# Reading a nanobody interface on a Roadblock/LAMTOR2 domain

The target is a Roadblock/LAMTOR2 domain-containing protein from an unclassified Candidatus Bathyarchaeota.

Target sequence: MEECGVVKAGELREVLNSIRDEVPGIRALAVISYDGFVIESFMPSSVDEDLMAAMGSSVLSIAERMGLDLRLGNFELGIVAGSDGYLLLTRAGREAILMVLVNKEVKLGVALYSVKRAAVKVAKALEGVSVEELIASRWAEMA

Starting nanobody, numbered sequentially along the chain: DVQLQASGGGSVQAGGSLRLSCVASQNTQTHFLLGWYRQVPGSQRERVALIGKDIRTPAGSVEGRFTISRDNAKNSIYLQMNNLKPEDSAVYYCRASEPIYYWGQGTQVTVSS

The predicted pose of the binder on its target:
Amino acid sequence: MEECGVVKAGELREVLNSIRDEVPGIRALAVISYDGFVIESFMPSSVDEDLMAAMGSSVLSIAERMGLDLRLGNFELGIVAGSDGYLLLTRAGREAILMVLVNKEVKLGVALYSVKRAAVKVAKALEGVSVEELIASRWAEMA
Amino acid sequence: DVQLQASGGGSVQAGGSLRLSCVASQNTQTHFLLGWYRQVPGSQRERVALIGKDIRTPAGSVEGRFTISRDNAKNSIYLQMNNLKPEDSAVYYCRASEPIYYWGQGTQVTVSS
Repeated sequence: MEECGVVKAGELREVLNSIRDEVPGIRALAVISYDGFVIESFMPSSVDEDLMAAMGSSVLSIAERMGLDLRLGNFELGIVAGSDGYLLLTRAGREAILMVLVNKEVKLGVALYSVKRAAVKVAKALEGVSVEELIASRWAEMA
Repeated sequence: DVQLQASGGGSVQAGGSLRLSCVASQNTQTHFLLGWYRQVPGSQRERVALIGKDIRTPAGSVEGRFTISRDNAKNSIYLQMNNLKPEDSAVYYCRASEPIYYWGQGTQVTVSS
């Protein structure tokens, strides 16, 4: 099979493009690893993606611990609701988290539905893909 | 405020090695040391190596000559730099996962040919 990691990186980017078009009021989105690496993102240049991924990983760690202690099962979805927007974090397969930032004006129920659908698409795009290779490929794209 | 202290820089001939250290003054449940960046005067800072929150996370490194590691007990990360080249000369900074950017003074690495 030809260079699966490179093909899968392009597929993930295309999936994120479609999600960006589907989610109403979207401001930013990213797929991160549990350890806080960016796998792929679409963020404004004013946003430090490395920092956002690290912070998302920390939120996930706390949420997973709370879920275990309260017997909620595995982490599926977290919401950080601010006065100016929502950050949604959702499991996307076994090795990744989808982070989506939306405007405050978006109805939360609509955002939740859209992000859950998006997470399924991301999980499918990551099937059989090495997250480490995707992260390495992203480093290679830096000019 | 979390303060970062980077050290271990210095002058070395090409082909030599240096080990950089970074210690954080405090550690909290939501903050961890993220990795190393470097800057040559007149350029933007560039990523050198990132390390994940867990010990098992592989490093994101510019080249195979650099190895990053973490010691959570000492609130520290390290960058082992081998086979140094003149183009590696820069100020090296460590970074934590903090919303407020604290780069500190960094540590100068100078590699002579």

Every structure and every outcome below is computed, not measured: each verdict on binding rests on a predicted interface score.

## The end of CDR2, and CDR3

Q: Trial 1. True or false: the P58H + Y101A variant would outperform the running best, here the starting design, in binding the target?

A: False; the two are predicted to tie, so the starting design stays. P58 is in CDR2 and Y101 in CDR3. Neither the start nor the variant settles into a pose that can be trusted, so there are no reliable contacts to compare, and the tie goes unexplained.

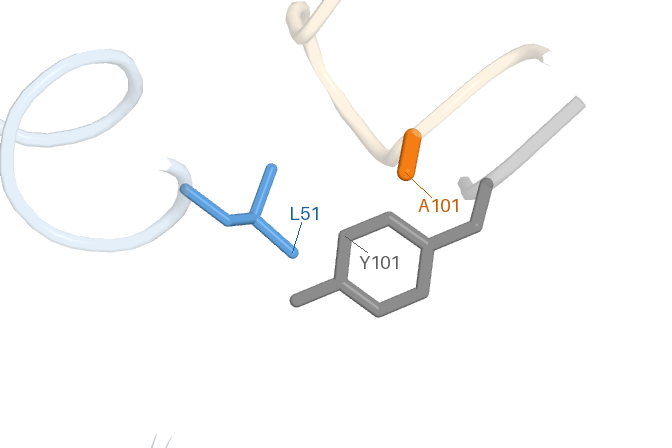
Close-up of Y101A near target residue L51, the old binder laid onto the new pose, with the old side chain gray, the new one orange and the target's residue blue. Here and below, any dashes link polar atoms that lie close in one sampled model; the description keeps to bonds found in a majority of the models.

Q: Trial 2. Is R56S + T57R + P58V, all in CDR2, expected to increase the affinity of the binder for the target?

A: Yes, a plain increase is expected, and the variant becomes the running best. A readable pose now appears. The binder's R57 lies against the target's F37, I135, A136 and W139, while S56 makes slight contact with F37 and V58 with W139. A likely reason is that a long arginine can cover this largely nonpolar, partly aromatic surface better than a short threonine. The three substitutions arrive together, though, so none can claim the gain alone.

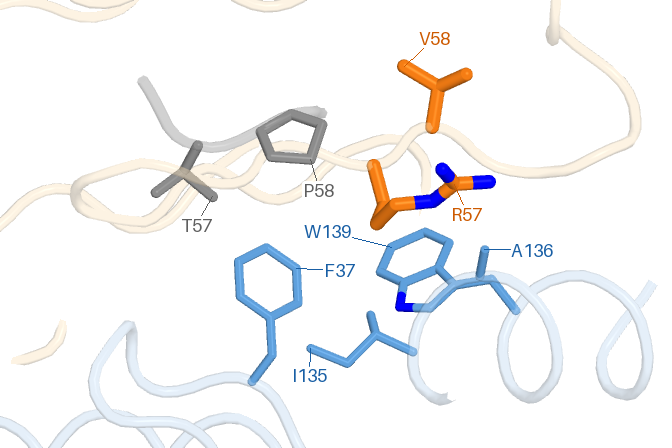
Close-up of T57R and P58V near target residues F37, I135, A136 and W139, the old binder laid onto the new pose.

## The middle of CDR2

Q: Trial 3. Would the I51F + G52K + I55N variant outcompete the running best for the target?

A: No, plausibly it would lose, by a plain margin in the prediction; the running best stays. In that design, the binder's I55 rests on the target's D35, F37 and E132, and its backbone hydrogen-bonds to D35. I51 and G52 make only light contacts, I51 with F37 and G52 with both D35 and F37. The variant has no dependable pose, so its new contacts are unknown. One possible cause is bulk: lysine is far larger than the glycine it replaces.

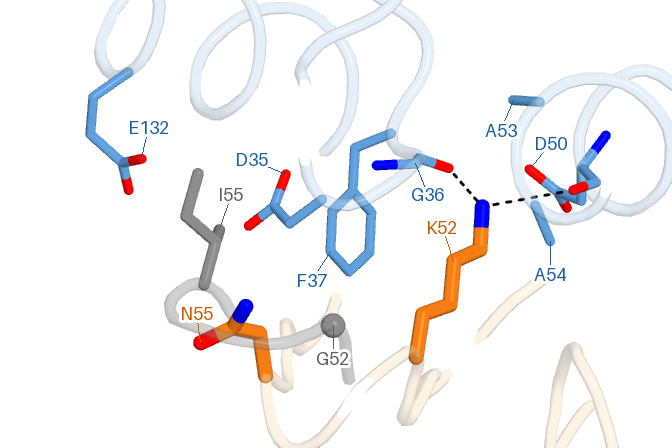
Close-up of G52K and I55N near target residues D35, G36, F37, D50, A53, A54 and E132.

Q: Trial 4. True or false: the G52K + I55F variant would outperform the running best in binding the target?

A: False, it is predicted to underperform plainly, and the running best is kept. The starting contacts at 52 and 55 are those of the previous trial, and again the variant yields no reliable pose. Phenylalanine keeps position 55 nonpolar, so lost greasiness cannot account for this result. G52K is common to both trials, which keeps its bulk under suspicion without proving the point.

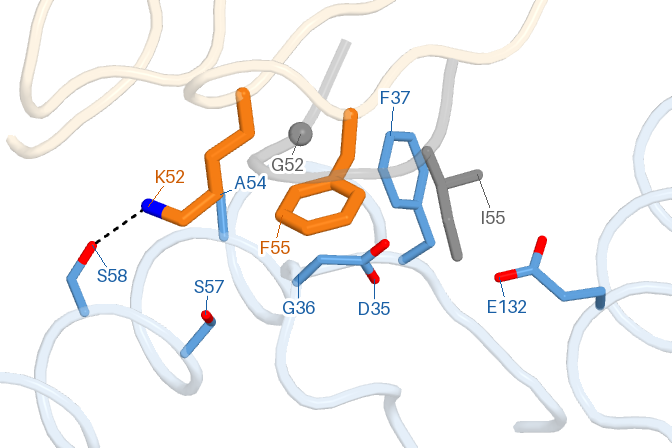
Close-up of I55F and G52K near target residues D35, G36, F37, A54, S57, S58 and E132.

## CDR2 beside D35, with CDR1 and CDR3

Q: Trial 5. Is L34F + K53N expected to increase the affinity of the binder for the target?

A: No; a plain decrease is expected, and the running best stays. In CDR1, the binder's L34 sits against the target's A54; in CDR2, K53 hydrogen-bonds to D35 through its backbone. A larger phenylalanine may crowd the small A54. The K53 contact does not depend on the side chain, so it gives no clear reason for the loss, and the variant's own pose is too uncertain to help.

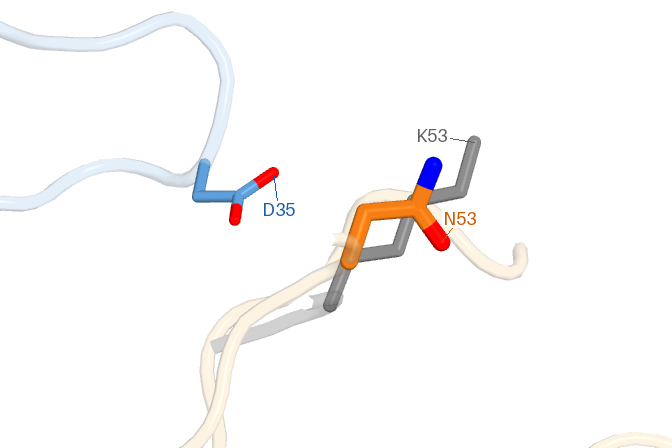
Close-up of K53N near target residue D35.

Q: Trial 6. Would the K53R + R57D + Y101R variant outcompete the running best for the target?

A: No, plausibly it would lose, and by a large predicted margin; nothing carries forward. Before the change, the binder's R57 covers the target's F37, I135, A136 and W139, Y101 rests on L51, and the K53 backbone bonds to D35. Short, negatively charged aspartate probably makes a poor replacement for arginine on that nonpolar surface. With three substitutions and no trustworthy pose, the blame cannot be divided.

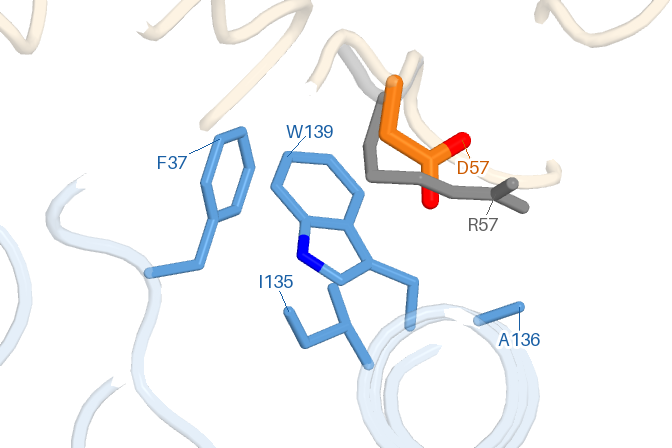
Close-up of R57D near target residues F37, I135, A136 and W139, the variant laid onto the earlier design's pose.

Q: Trial 7. True or false: the D54K + Y101V variant would outperform the running best in binding the target?

A: False; the two are predicted to tie, and the running best stays. The binder's D54, in CDR2, hydrogen-bonds to the target's D35 through its backbone while holding a like charge close to it. K54 keeps the backbone bond and removes the clash of charges. In CDR3, Y101 rests on L51, whereas V101 makes only light contact with L51 and D48. Perhaps the relief at 54 and the smaller contact at 101 offset each other.

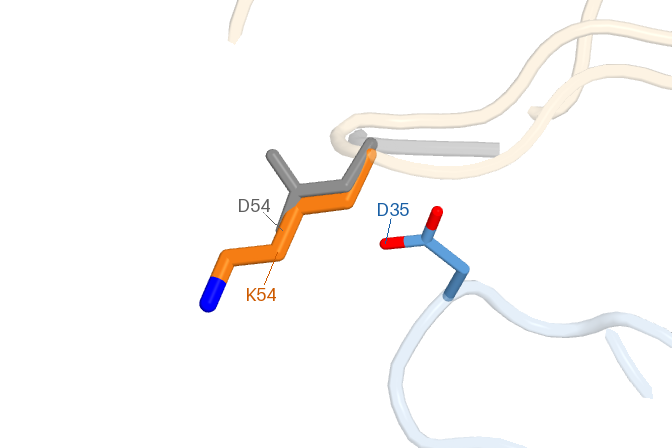
Close-up of D54K near target residue D35.

## CDR3 beside L51, with CDR1 and CDR2

Q: Trial 8. Is K53S + S97I expected to increase the affinity of the binder for the target?

A: No; a large decrease is expected, and the running best is retained. The binder's S97, in CDR3, lightly touches the target's L51, A54 and M55, and the K53 backbone bonds to D35. Isoleucine is nonpolar like those neighbors, so its greater size is the likelier problem. That remains a guess, since the variant has no dependable pose and K53S came with it.

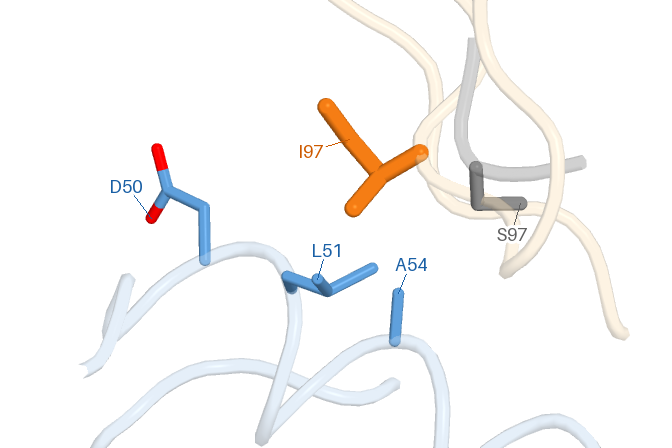
Close-up of S97I near target residues D50, L51 and A54.

Q: Trial 9. Would the A59S + S97D variant outcompete the running best for the target?

A: No, plausibly it would lose, by a plain predicted margin; the running best stays. The binder's A59, in CDR2, has slight contact with the target's W139, and S97 again touches L51, A54 and M55. Aspartate would bring a negative charge to those nonpolar side chains, a plausible cost. No reliable pose shows where it goes, and A59S may contribute.

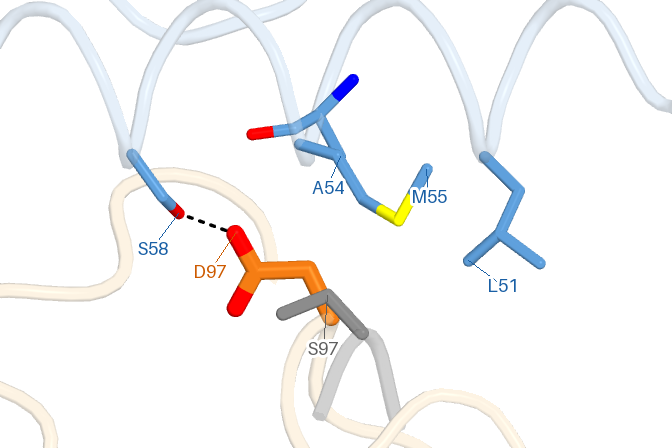
Close-up of S97D near target residues L51, A54, M55 and S58.

Q: Trial 10. True or false: the F32L + S56I + A96L variant would outperform the running best in binding the target?

A: False, it is predicted to underperform plainly, so the running best remains. The binder's F32, in CDR1, makes slight contact with the target's S58, and S56, in CDR2, with F37; A96, in CDR3, has no steady contact at all. Contacts this thin do not explain the loss, and the variant gives no firm pose.

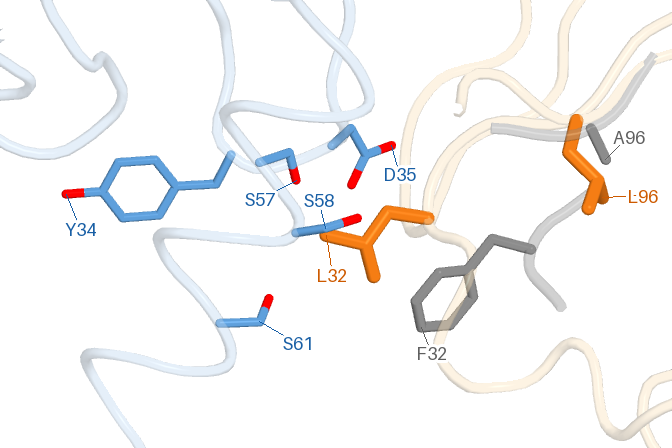
Close-up of F32L and A96L near target residues Y34, D35, S57, S58 and S61, the variant laid onto the earlier design's pose.

## CDR2 and CDR1 on the acidic surface

Q: Trial 11. Is G52N + D54R, both in CDR2, expected to increase the affinity of the binder for the target?

A: Yes, a large increase is expected, and this variant becomes the running best. The binder's D54 had sat near the like-charged D35 of the target. R54 instead forms a salt bridge with E64, hydrogen-bonds to S57 and to the backbones of Y34 and S57, and rests on D35 and S61. N52 hydrogen-bonds to the D35 backbone. The pose shifts: F32 now meets M55, and L33 meets D50 and L51, while I55 loses its backbone bond to D35. Reversing the charge at 54 likely helps, but G52N shares the credit.

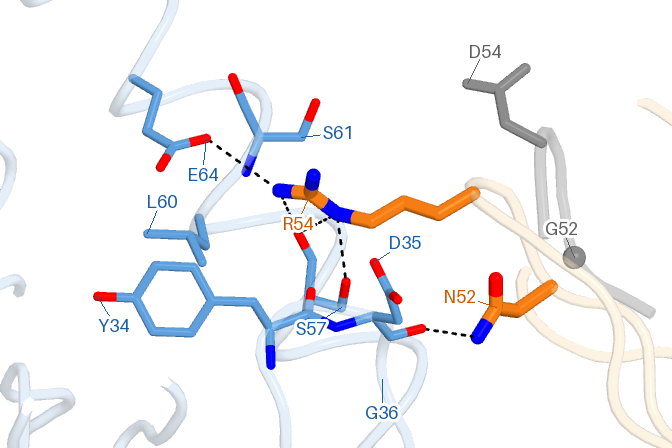
Close-up of D54R and G52N near target residues Y34, D35, G36, S57, L60, S61 and E64, the old binder laid onto the new pose.

Q: Trial 12. Would the L33E + L50I + R54Y variant outcompete the running best for the target?

A: No, plausibly it would lose, by a large predicted margin; the running best stays. The binder's L33 rests on the target's D50, L51 and A54, and L50 on D50 and W139. Glutamate at 33 would put a negative charge near D50, and tyrosine at 54 cannot replace arginine's salt bridge with E64. Either could hurt; the trial does not separate them, and the variant's pose is unreliable.

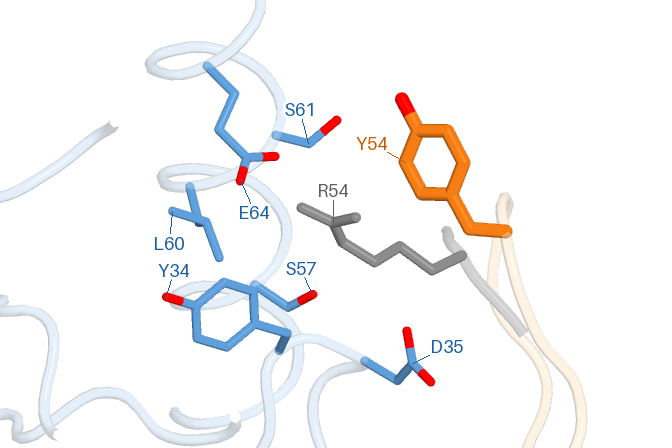
Close-up of R54Y near target residues Y34, D35, S57, L60, S61 and E64, the variant laid onto the earlier design's pose.

Q: Trial 13. True or false: the I55S + A59N variant, changed twice in CDR2, would outperform the running best in binding the target?

A: True, it is predicted to outperform it plainly, and it becomes the running best. The binder's I55 rested on the target's D35 and F37; S55 gives up F37 but hydrogen-bonds to D35. N59 keeps the contact with W139, and N52 adds a bond to the G36 backbone. R54 loses its bond to the S57 side chain but keeps its salt bridge with E64. A small polar residue probably suits charged D35 better than isoleucine does, though A59N may share the gain.

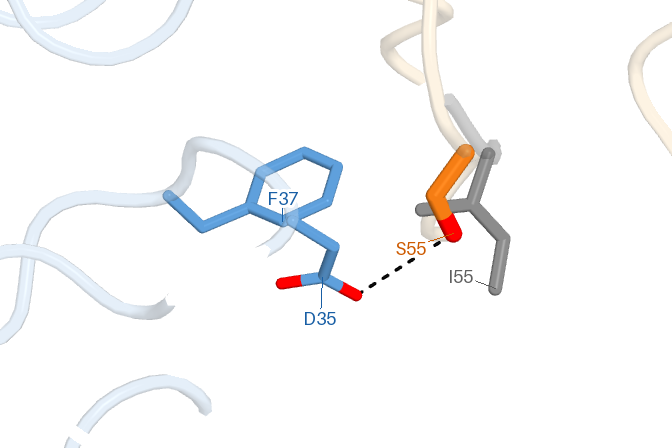
Close-up of I55S near target residues D35 and F37.

## CDR2 from position 50 to 57

Q: Trial 14. Is N52Q + S56T + R57L expected to increase the affinity of the binder for the target?

A: No; a large decrease is expected, and the running best stays. This variant's pose can be read. The binder's L57 still covers the target's F37, I135 and W139 but loses arginine's salt bridge with E132. Q52 touches D35, G36, F37 and A54 yet loses asparagine's hydrogen bonds to the D35 and G36 backbones. T56 keeps the light touch on F37. The pose also shifts, costing F32 its contacts with M55 and S58. The lost polar and charged bonds are the likeliest reason, with no way to rank them.

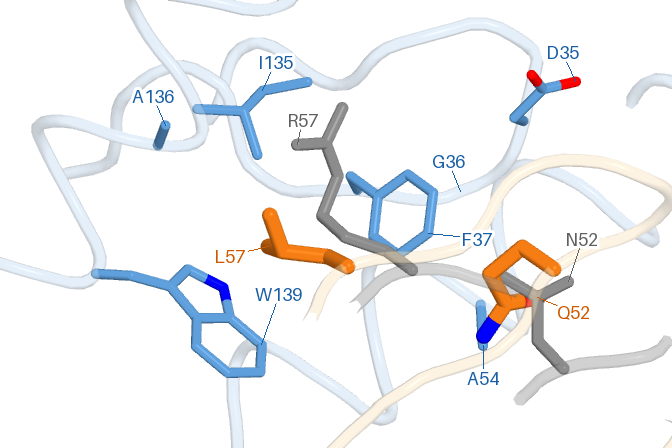
Close-up of R57L and N52Q near target residues D35, G36, F37, A54, I135, A136 and W139.

Q: Trial 15. Would the R54G + S55G + R57G variant outcompete the running best for the target?

A: No, plausibly it would lose, by a large predicted margin, and the running best stays. Glycine has no side chain to replace the salt bridges of the binder's R54 with the target's E64 and R57 with E132, or the S55 bond to D35. Losing these together plausibly explains the result, though not each one's share.

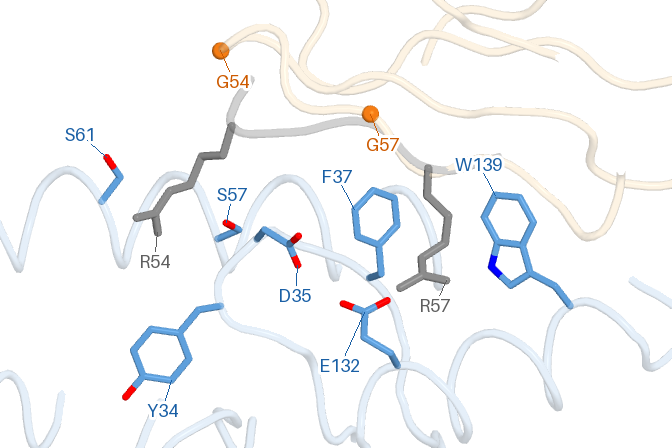
Close-up of R54G and R57G near target residues Y34, D35, F37, S57, S61, E132 and W139, the variant laid onto the earlier design's pose.

Q: Trial 16. True or false: the L50S + R57D variant would outperform the running best in binding the target?

A: False, it is predicted to underperform by a large margin, and the running best is unchanged. Aspartate at the binder's position 57 would swap a partner of the target's E132 for a like charge, and serine offers less nonpolar surface than L50 for W139. Both are plausible costs, and the variant has no firm pose to weigh them.

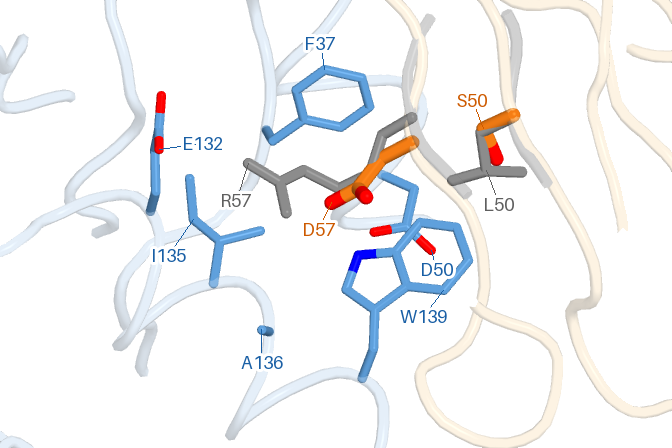
Close-up of R57D and L50S near target residues F37, D50, E132, I135, A136 and W139.

## The whole interface

The overall best is the trial 13 variant, predicted to bind far better than the start. It carries G52N + D54R + I55S + R56S + T57R + P58V + A59N.

Final sequence: DVQLQASGGGSVQAGGSLRLSCVASQNTQTHFLLGWYRQVPGSQRERVALINKRSSRVNGSVEGRFTISRDNAKNSIYLQMNNLKPEDSAVYYCRASEPIYYWGQGTQVTVSS

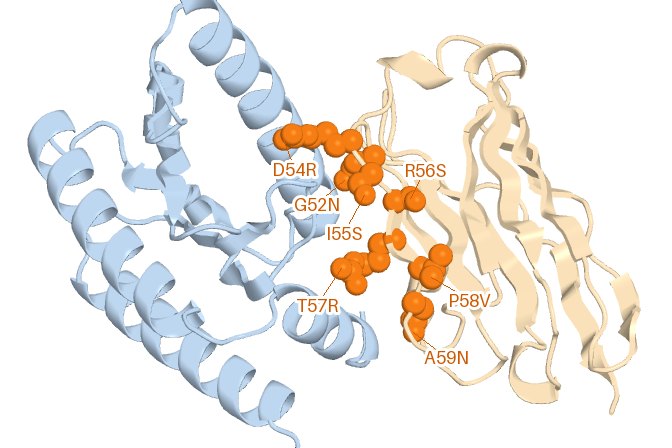
The whole final complex, target pale blue and binder pale orange, with the side chains that differ from the start as orange spheres.

## What this target wants from a binder

The predictions favor a CDR2 that answers the target's acidic residues. Position 57 wants arginine, which spans F37, I135 and W139 and pairs with E132; aspartate, leucine and glycine all appear only in losing variants. Position 54 also wants arginine, for E64. Lysine there only ties, alongside Y101V, while tyrosine and glycine sit in losing sets.

Between them, small polar side chains look best: asparagine at 52, where lysine and glutamine fare badly, and serine at 55, where asparagine, phenylalanine and glycine do. Asparagine at 59 is favored too, though tested only beside I55S. Nonpolar L33 and L50 cover D50 and its neighbors, and their replacements all lose. S97 is best left small and uncharged. Y101 tolerates alanine or valine in tied variants, so it seems less critical.

The main thing to avoid is negative charge on the binder facing D35, D50, E64 or E132; bulk at 52 or 97 is the next. Nearly every substitution was tried in company, so these are leanings for single positions, not proofs.